A histidine on a strand near the N terminus marked the site examined on the target, a STAS domain-containing protein from Desulfovibrionaceae. Beside it lay a helix that mixed acidic and small nonpolar side chains. Mutations in a nanobody (VHH) against this site were tried in succession, each trial building on the best design so far, called the parent sequence. All structures and binding effects described here were predicted by computation, and none was measured.

Target sequence: MGTHDLLQDSAGVTLRLDGDWTIQDASALREVLLDALSRNNELRVDISGVTSTDLSMFELLHAACQSAARDSKKFVRTGKVSEAVSKAAVLSGFVDHVPFRDFWKNEECHVQDDHDRG

Starting nanobody: QVKLEESGGGSVQAGGSLRLSCAASGHTDNIYYMGWFRQVPGKEREGVARIWPKYSRTWYADSVRDRFTISQDNAKNTVYLQMNSLKLEDTAIYYCTLSDRLFFLNSEADLVWGQGTQVTVSS

A model of the two together, with the target as the first chain:
């Protein structure tokens, strides 16, 4: 079972996810992401504690990136991820394209530019 | 407008168990979290456990994980903290808390706090 925590310090707000985050958790994760982004112009996400996931977590993070890029909000990943989660992200295909590509590199999500066929 | 009433505190020998209860009353239409903090006099309050009743999702501090269990009554608006394998360092005032928002921040502006109940663990 996965858990979340929303932490605030002098550097800003961090959403930390720990444990299992699969399709069974998708509604809760969606609500957490929407609430955090609605209240914050800058949000860091730490998934270093995620031990089990499937495509649903990546789909939701991708959608959050698109929303943040559209709204000119900072949405970035922080911390290291396990080899298993990193491999799953690559296999998902999301890391190949903006905005998730930037998020995965610990960079702000950006709107797709004309060079990427917009 | 929301009131929290804790009960179940007391004294117990190390290794023993206690069960805390917290009932919320009043305007409870939009509860995101209920939970427990504790405070040793002269130290900062620390989070112990919380539950998001809508999804039955829980969180525990590392110091209590696997020893404490937070649960919700089927009637809702009541949560319990089952404290097993109690240690001397668990001695504190335990506060029930309630949030109408989806976050734990260092700010106390969004939390409703109970009056607290003393838990004392002795050897």
């Amino acid at each position: 079972m996965g858990t979340h925590d929303l932490l605030q310090d002098s550097a800003g707000v961090t959403l930390r996810l720990d444990g299992d985050w699969t399709i069974q958790d998708a509604s809760a994760l969606r609500e957490v992401l929407l609430d955090a982004l609605s209240r914050n112009n800058e949000l860091r996400v730490d998934i270093s504690g995620v031990t089990s996931t499937d495509l649903s977590m990546f789909e939701l993070l991708h959608a959050a990136c698109q929303s943040a890029a559209r709204d000119s909000k900072k949405f970035v990943r922080t911390g290291k991820v396990s080899e298993a989660v990193s491999k799953a992200a690559v296999l998902s295909g999301f890391v190949d394209h903006v905005p998730f590509r930037d998020f995965w590199k610990n960079e702000e999500c950006h709107v797709q530019d004309d060079h990427d066929r917009g | 407008q929301v009131k929290l009433e804790e009960s179940g505190g007391g004294s117990v020998q190390a290794g023993g168990s206690l069960r805390l209860s917290c009932a919320a009353s009043g305007h409870t239409d939009n509860i995101y979290y209920m939970g427990w903090f504790r405070q040793v006099p002269g130290k900062e309050r620390e989070g112990v456990a919380r539950i998001w009743p809508k999804y039955s999702r829980t969180w525990y501090a590392d110091s209590v994980r696997d020893r404490f269990t937070i649960s919700q009554d089927n009637a809702k608006n009541t949560v319990y903290l089952q404290m097993n394998s109690l240690k001397l360092e668990d001695t504190a005032i335990y506060y029930c808390t309630l949030s109408d928002r989806l976050f734990f921040l260092n700010s106390e502006a969004d939390l409703v706090w109970g009056q607290g109940t003393q838990v004392t663990v002795s050897s």

Residues were numbered sequentially along each chain, without an antibody numbering scheme. In the starting model, CDR2 lay against the target's helix and N-terminal segment, CDR1 reached the histidine, His4, and CDR3 met the strand and the later turns of the helix.

Trial 1 combined Tyr33Thr, Arg50Tyr and Asn106Asp. Binder Tyr33 had hydrogen-bonded to target His4, Arg50 had engaged the His4 backbone and formed a salt bridge with target Asp5, and Asn106 had bonded to the backbone of target Gln8. The set was computed to be strongly unfavorable, and the parent sequence was kept. No reliable complex was predicted. Losing several polar links to the strand region at once was a plausible cause, though no single mutation could be blamed.

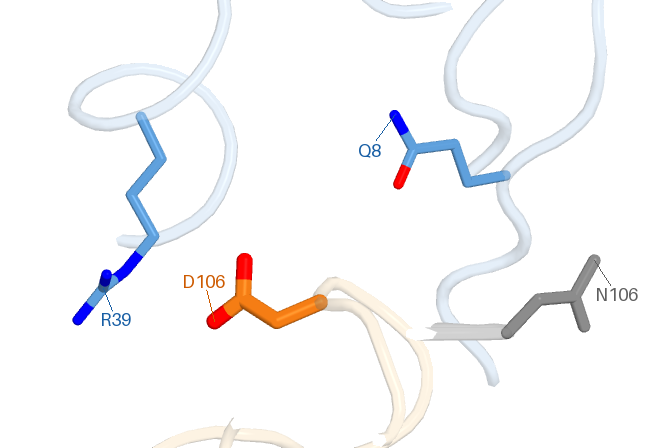
Asn106Asp near target Gln8 and Arg39, with variant and parent superposed; close-ups show the old side chain in gray, the new in orange and target residues in blue. Dashes in these pictures mark polar contacts in a single prediction; the text counts only contacts that most of the models share.

Trial 2 introduced Tyr55Glu, Ser56Asp and Thr58Arg into CDR2. Tyr55 had rested against target Ser27, Ala28 and Glu31, hydrogen-bonding to the last; Ser56 had grazed target Met1, and Thr58 both Met1 and Thr3. The variant was far inferior by the score and could not be placed with confidence. The acidic helix may have repelled the new carboxylates.

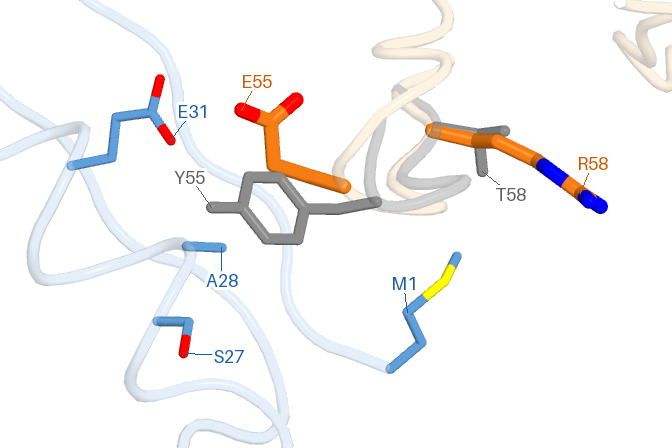
Tyr55Glu and Thr58Arg, superposed on the parent, with target Met1, Ser27, Ala28 and Glu31.

Trial 3 tested Ser99Asp, at a CDR3 position with no persistent target contact. It was computed to be unfavorable and was not retained. The binding geometry became uncertain, and the contacts offered no explanation.

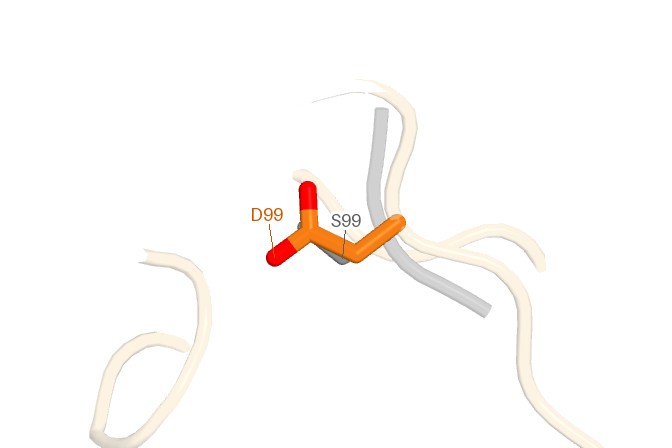
Ser99Asp, with no target residue near enough to be drawn.

Trial 4 comprised Tyr32Ile, Asp100Arg and Ser107Pro. Binder Tyr32 had only brushed target Glu31, and the other two had no lasting contact. The combination was far inferior by the score and gave no dependable model. With so little direct contact at stake, a change in loop shape was a possible cause, particularly as proline restricts the backbone.

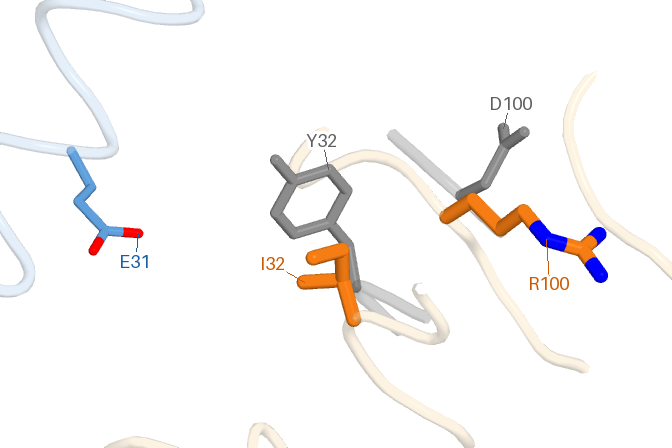
Tyr32Ile and Asp100Arg with target Glu31.

In trial 5, CDR2 received Trp52Phe, Lys54Arg and Thr58His. Trp52 had spanned target His4, Ala28, Glu31 and Val32, Lys54 had formed a salt bridge with Glu31, and Thr58 had lightly touched target Met1 and Thr3. These mutations were computed to be highly unfavorable, leaving the complex poorly defined. Aromatic character and positive charge were both conserved, which suggested that exact shape mattered: a phenyl ring might not bridge strand and helix as the larger indole had.

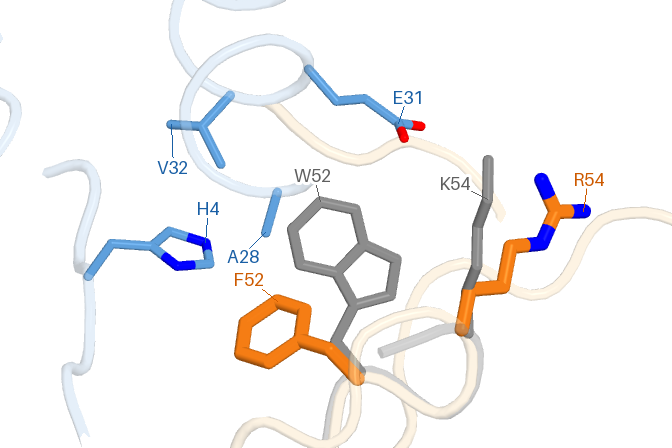
Trp52Phe and Lys54Arg, overlaid on the parent, with target His4, Ala28, Glu31 and Val32.

Trial 6 combined Pro53Leu, Ser99Asp and Asn106Gly. Of the original binder residues, only Asn106 had a steady contact, its hydrogen bond to the backbone of target Gln8. The variant was superior by the score and became the parent sequence. None of the new residues consistently touched the target. Elsewhere, binder Phe103 gained packing against target Asp5, while binder Arg57 lost its packing against target Ala28. Removing a proline and adding a glycine may have let the loops settle differently, but the credit could not be divided. Ser99Asp had been unfavorable alone, so its cost was apparently outweighed or altered by the accompanying mutations.

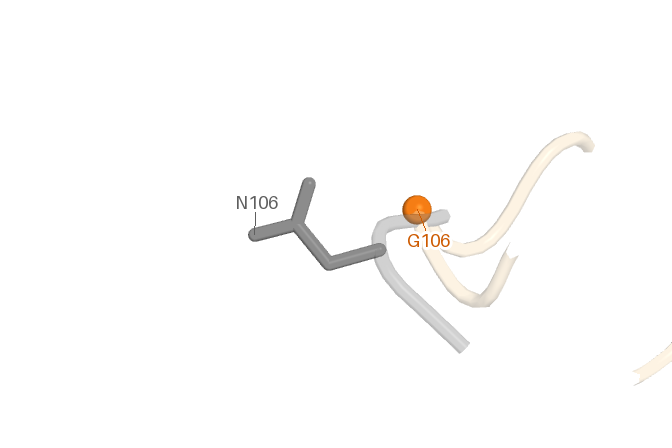
Asn106Gly, with the two designs superposed and no target residue near enough to be drawn.

Trial 7 tested Asp100Arg alone, at a CDR3 position lacking any stable contact with the target. It was computed to be favorable and was carried into the parent sequence. The arginine also found no steady partner, so direct contacts did not explain the gain. It may have offset the neighboring binder Asp99 or made the loop more compatible with the acidic site. Its presence in the much poorer variant of trial 4 suggested that the other mutations there, or the earlier background, accounted for that result.

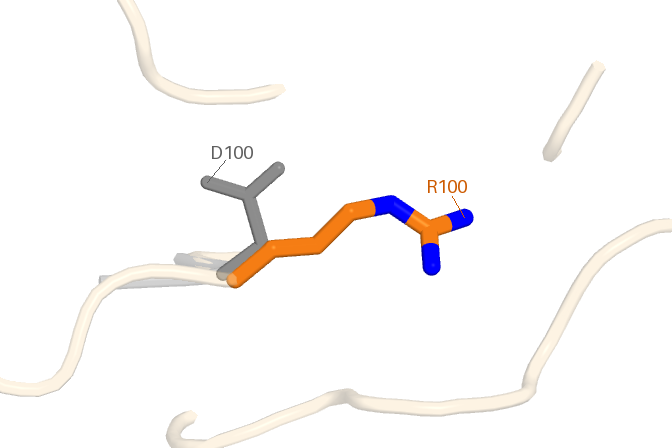
Asp100Arg, with no target residue within drawing range.

Trial 8 introduced Ser56Glu, Arg57Lys and Phe103Arg. In the model of the updated parent, binder Ser56 had no regular contact. Arg57 lay against target Met1, Trp21, Asp25 and, once again, Ala28, with a hydrogen bond to the Gly2 backbone and a salt bridge to Asp25. Phe103 nestled among target His4, Asp5, Leu6, Leu15, Val32, Asp35 and Ala36. The variant was far inferior by the score, and its placement was unresolved. A charged guanidinium probably suited the largely nonpolar pocket poorly, and lysine may not have reproduced the network around Arg57.

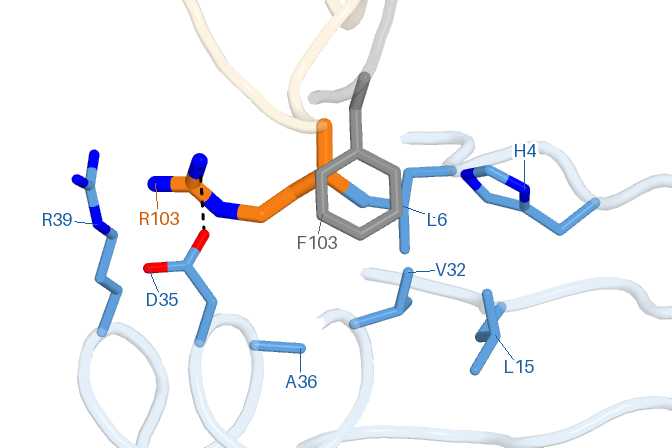
Phe103Arg with target His4, Leu6, Leu15, Val32, Asp35, Ala36 and Arg39.

Trial 9 comprised Trp52Ser, Ser56Gly and Arg57Asn. Binder Trp52 had covered target His4 and the adjacent helix, Ser56 had no steady partner, and Arg57 had paired with target Asp25 beside Trp21. The set was computed to be strongly unfavorable, and no credible arrangement emerged. The shorter side chains presumably gave up both the broad aromatic surface and the salt bridge.

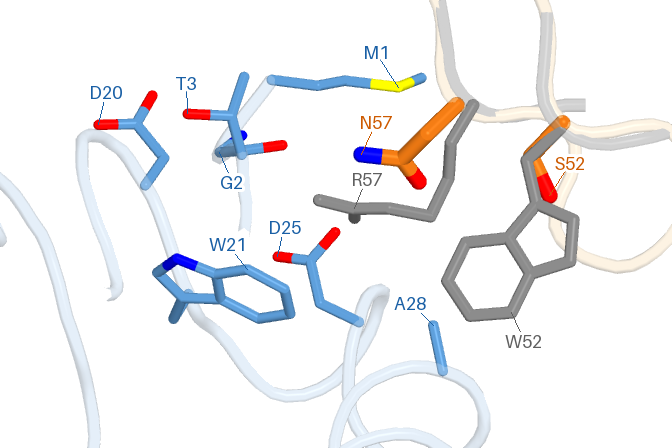
Arg57Asn and Trp52Ser, superposed on the parent, with target Met1, Gly2, Thr3, Asp20, Trp21, Asp25 and Ala28.

Trial 10 joined Trp52Gly, Ser56Phe and Leu102Tyr. Besides the bridging Trp52 and the unengaged Ser56, this replaced binder Leu102, which had leaned on target Val32 and Asp35 while its backbone hydrogen-bonded to His4. By the score, the result was far inferior, with no trustworthy complex. Glycine would leave the indole's space empty, and the rings added elsewhere evidently did not compensate.

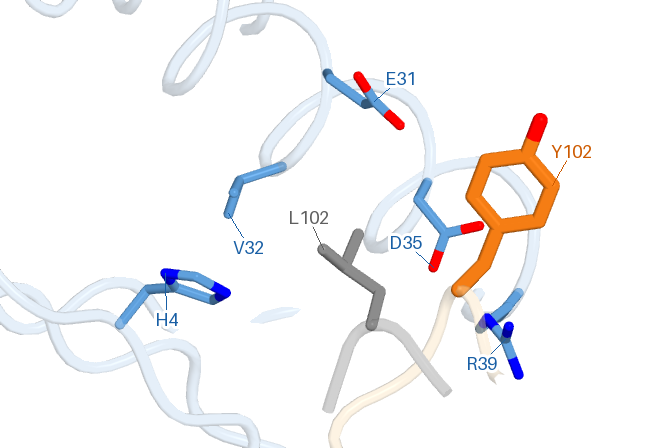
Leu102Tyr, overlaid on the parent, with target His4, Glu31, Val32, Asp35 and Arg39.

In trial 11, the mutations were Arg57Gly, Phe103Ile and Leu105Pro. Binder Arg57 had held target Gly2 and Asp25, Phe103 had occupied the pocket between strand and helix, and Leu105 had touched target Leu6. Together they were computed to be highly unfavorable, and the nanobody had no well-defined position. Possible causes included the missing salt bridge, a poorer fit of branched isoleucine in the pocket and distortion of CDR3 by proline.

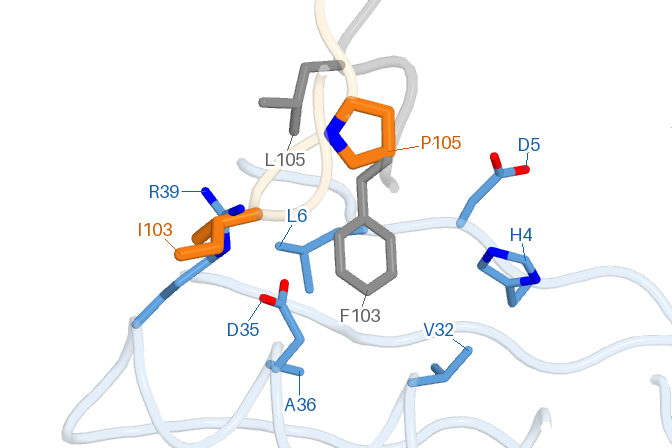
Phe103Ile and Leu105Pro, superposed on the parent, with target His4, Asp5, Leu6, Val32, Asp35, Ala36 and Arg39.

Trial 12 combined Tyr33His, Ser56Glu and Phe103Tyr. Binder Tyr33 had bonded to target His4, Ser56 had no lasting contact, and Phe103 had reached target Leu6, Leu15 and Val32 in the pocket. The variant was far inferior by the score, and its contacts could not be assigned. A hydroxyl at position 103 may have been costly to bury, although the shorter histidine or added negative charge could equally have contributed.

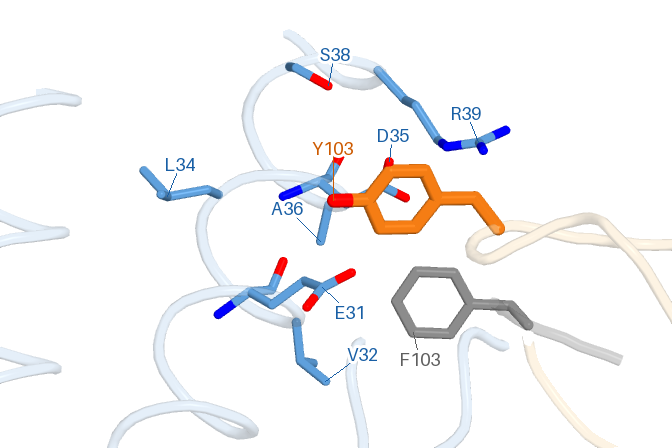
Phe103Tyr, overlaid on the parent, with target Glu31, Val32, Leu34, Asp35, Ala36, Ser38 and Arg39.

Trial 13 introduced Ser56Glu, Arg57Lys and Leu102Ile. Binder Ser56 had been unengaged, Arg57 had linked the target's N terminus to Trp21 and Asp25, and Leu102 had met target His4, Val32 and Asp35. The combination was computed to be strongly unfavorable and yielded no secure pose. Two mutations were conservative, but lysine lacks arginine's flat guanidinium and isoleucine branches nearer the backbone than leucine. Ser56Glu, shared with trials 8 and 12, was also a candidate cause in all three.

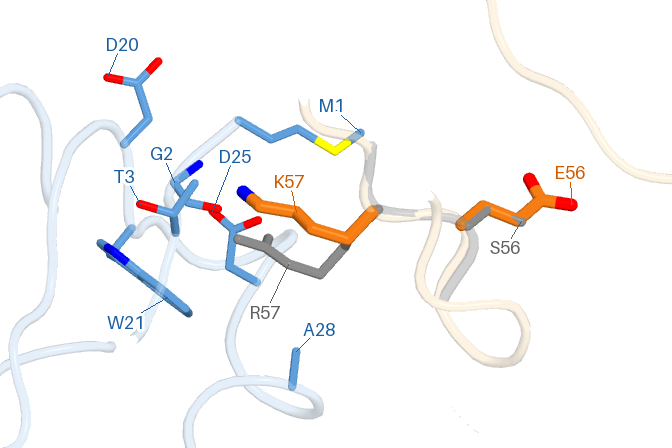
Arg57Lys and Ser56Glu, superposed on the parent, with target Met1, Gly2, Thr3, Asp20, Trp21, Asp25 and Ala28.

Trial 14 tested Ser56Val alone, replacing a serine without steady target contact. It was inferior by the score and was not kept. Valine likewise made no persistent contact, but the adjacent binder Tyr55 lost its hydrogen bond to the backbone of target Ser27. Serine may therefore have supported the local shape of CDR2, a reading compatible with the losses in every trial that replaced it.

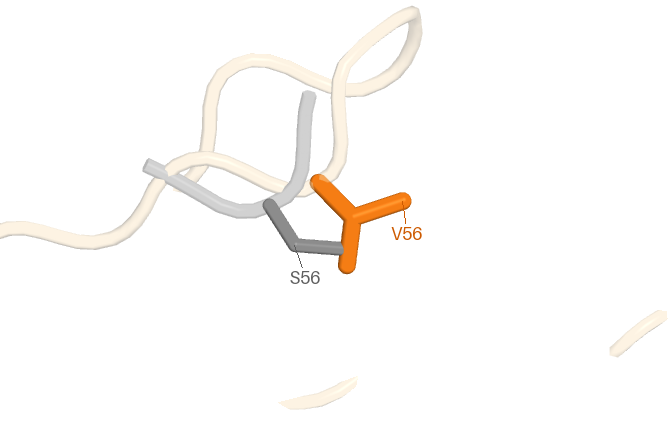
Ser56Val, with no target residue close enough to appear.

Trial 15 tested Tyr55Ile. The binder's tyrosine had lain over target Ser27 and Ala28, hydrogen-bonding to the Ser27 backbone and to Glu31. The mutation was computed to be strongly unfavorable, and no reliable complex remained. As a single change, it indicated that nonpolar bulk was insufficient here, probably because the ring, the hydroxyl or both were needed.

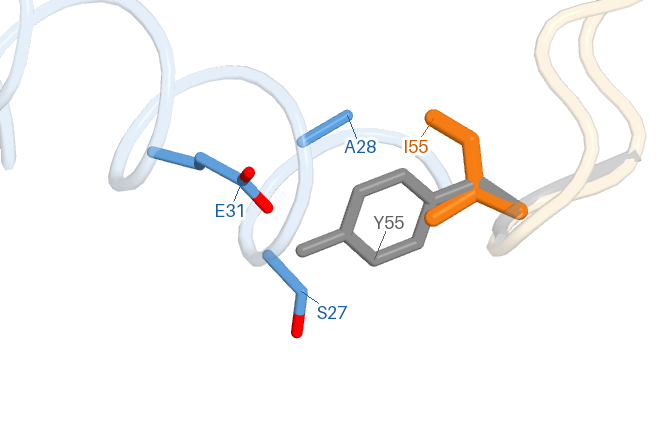
Tyr55Ile, overlaid on the parent, with target Ser27, Ala28 and Glu31.

Trial 16 comprised Tyr32Trp, Ser56Arg and Leu102Val. Binder Tyr32 had skimmed target Glu31, Ser56 had no regular partner, and Leu102 had contacted target His4, Val32 and Asp35. The variant was far inferior by the score and could not be confidently positioned. Valine may have been too short to reach the helix, or the two larger residues may have disturbed their loops.

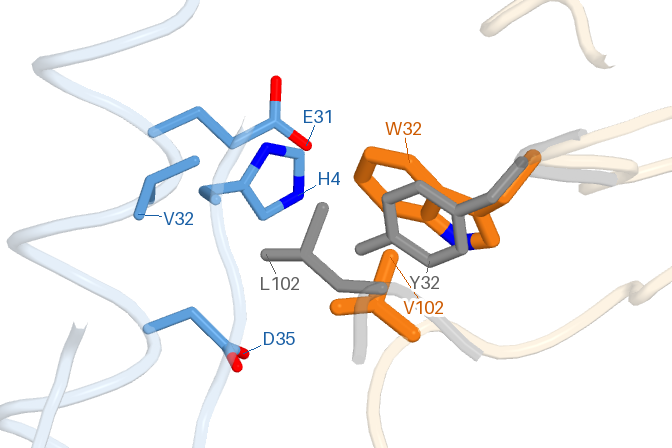
Leu102Val and Tyr32Trp, superposed on the parent, with target His4, Glu31, Val32 and Asp35.

The best design overall came from trial 7 and carried Pro53Leu, Ser99Asp, Asp100Arg and Asn106Gly. It was far superior to the starting nanobody by the score, although its interface was predicted with only moderate confidence.

Final nanobody: QVKLEESGGGSVQAGGSLRLSCAASGHTDNIYYMGWFRQVPGKEREGVARIWLKYSRTWYADSVRDRFTISQDNAKNTVYLQMNSLKLEDTAIYYCTLDRRLFFLGSEADLVWGQGTQVTVSS

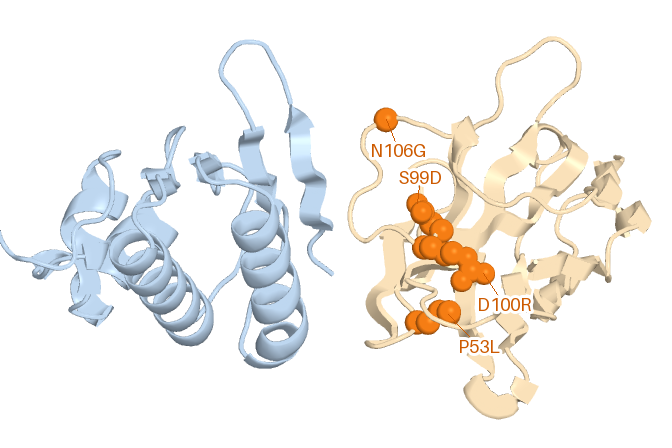
The whole final complex, with the target in pale blue, the binder in pale orange and side chains differing from the start as orange spheres.

Taken together, the predictions favored a binder that held the target's strand and helix at once. In CDR2, this meant tryptophan at 52 across target His4 and Val32, lysine at 54 and tyrosine at 55 against Glu31, and arginine at 57 against Trp21 and Asp25. In CDR3, it meant phenylalanine at 103 in the pocket lined by target Leu6, Leu15, Val32 and Ala36, flanked by leucines at 102 and 105. Binder Tyr33 added a hydrogen bond to target His4, and Trp59, which was never varied, covered target Thr3. Among these binder residues only Tyr55 was mutated alone, so the other preferences rested on modelled contacts and combined mutations.

The predictions disfavored variants that shrank or reshaped these side chains, even conservatively, put acidic residues in CDR2 or replaced binder Ser56. They favored keeping the contacting core intact while adjusting nearby loop positions, where the new residues made no steady contact with the target.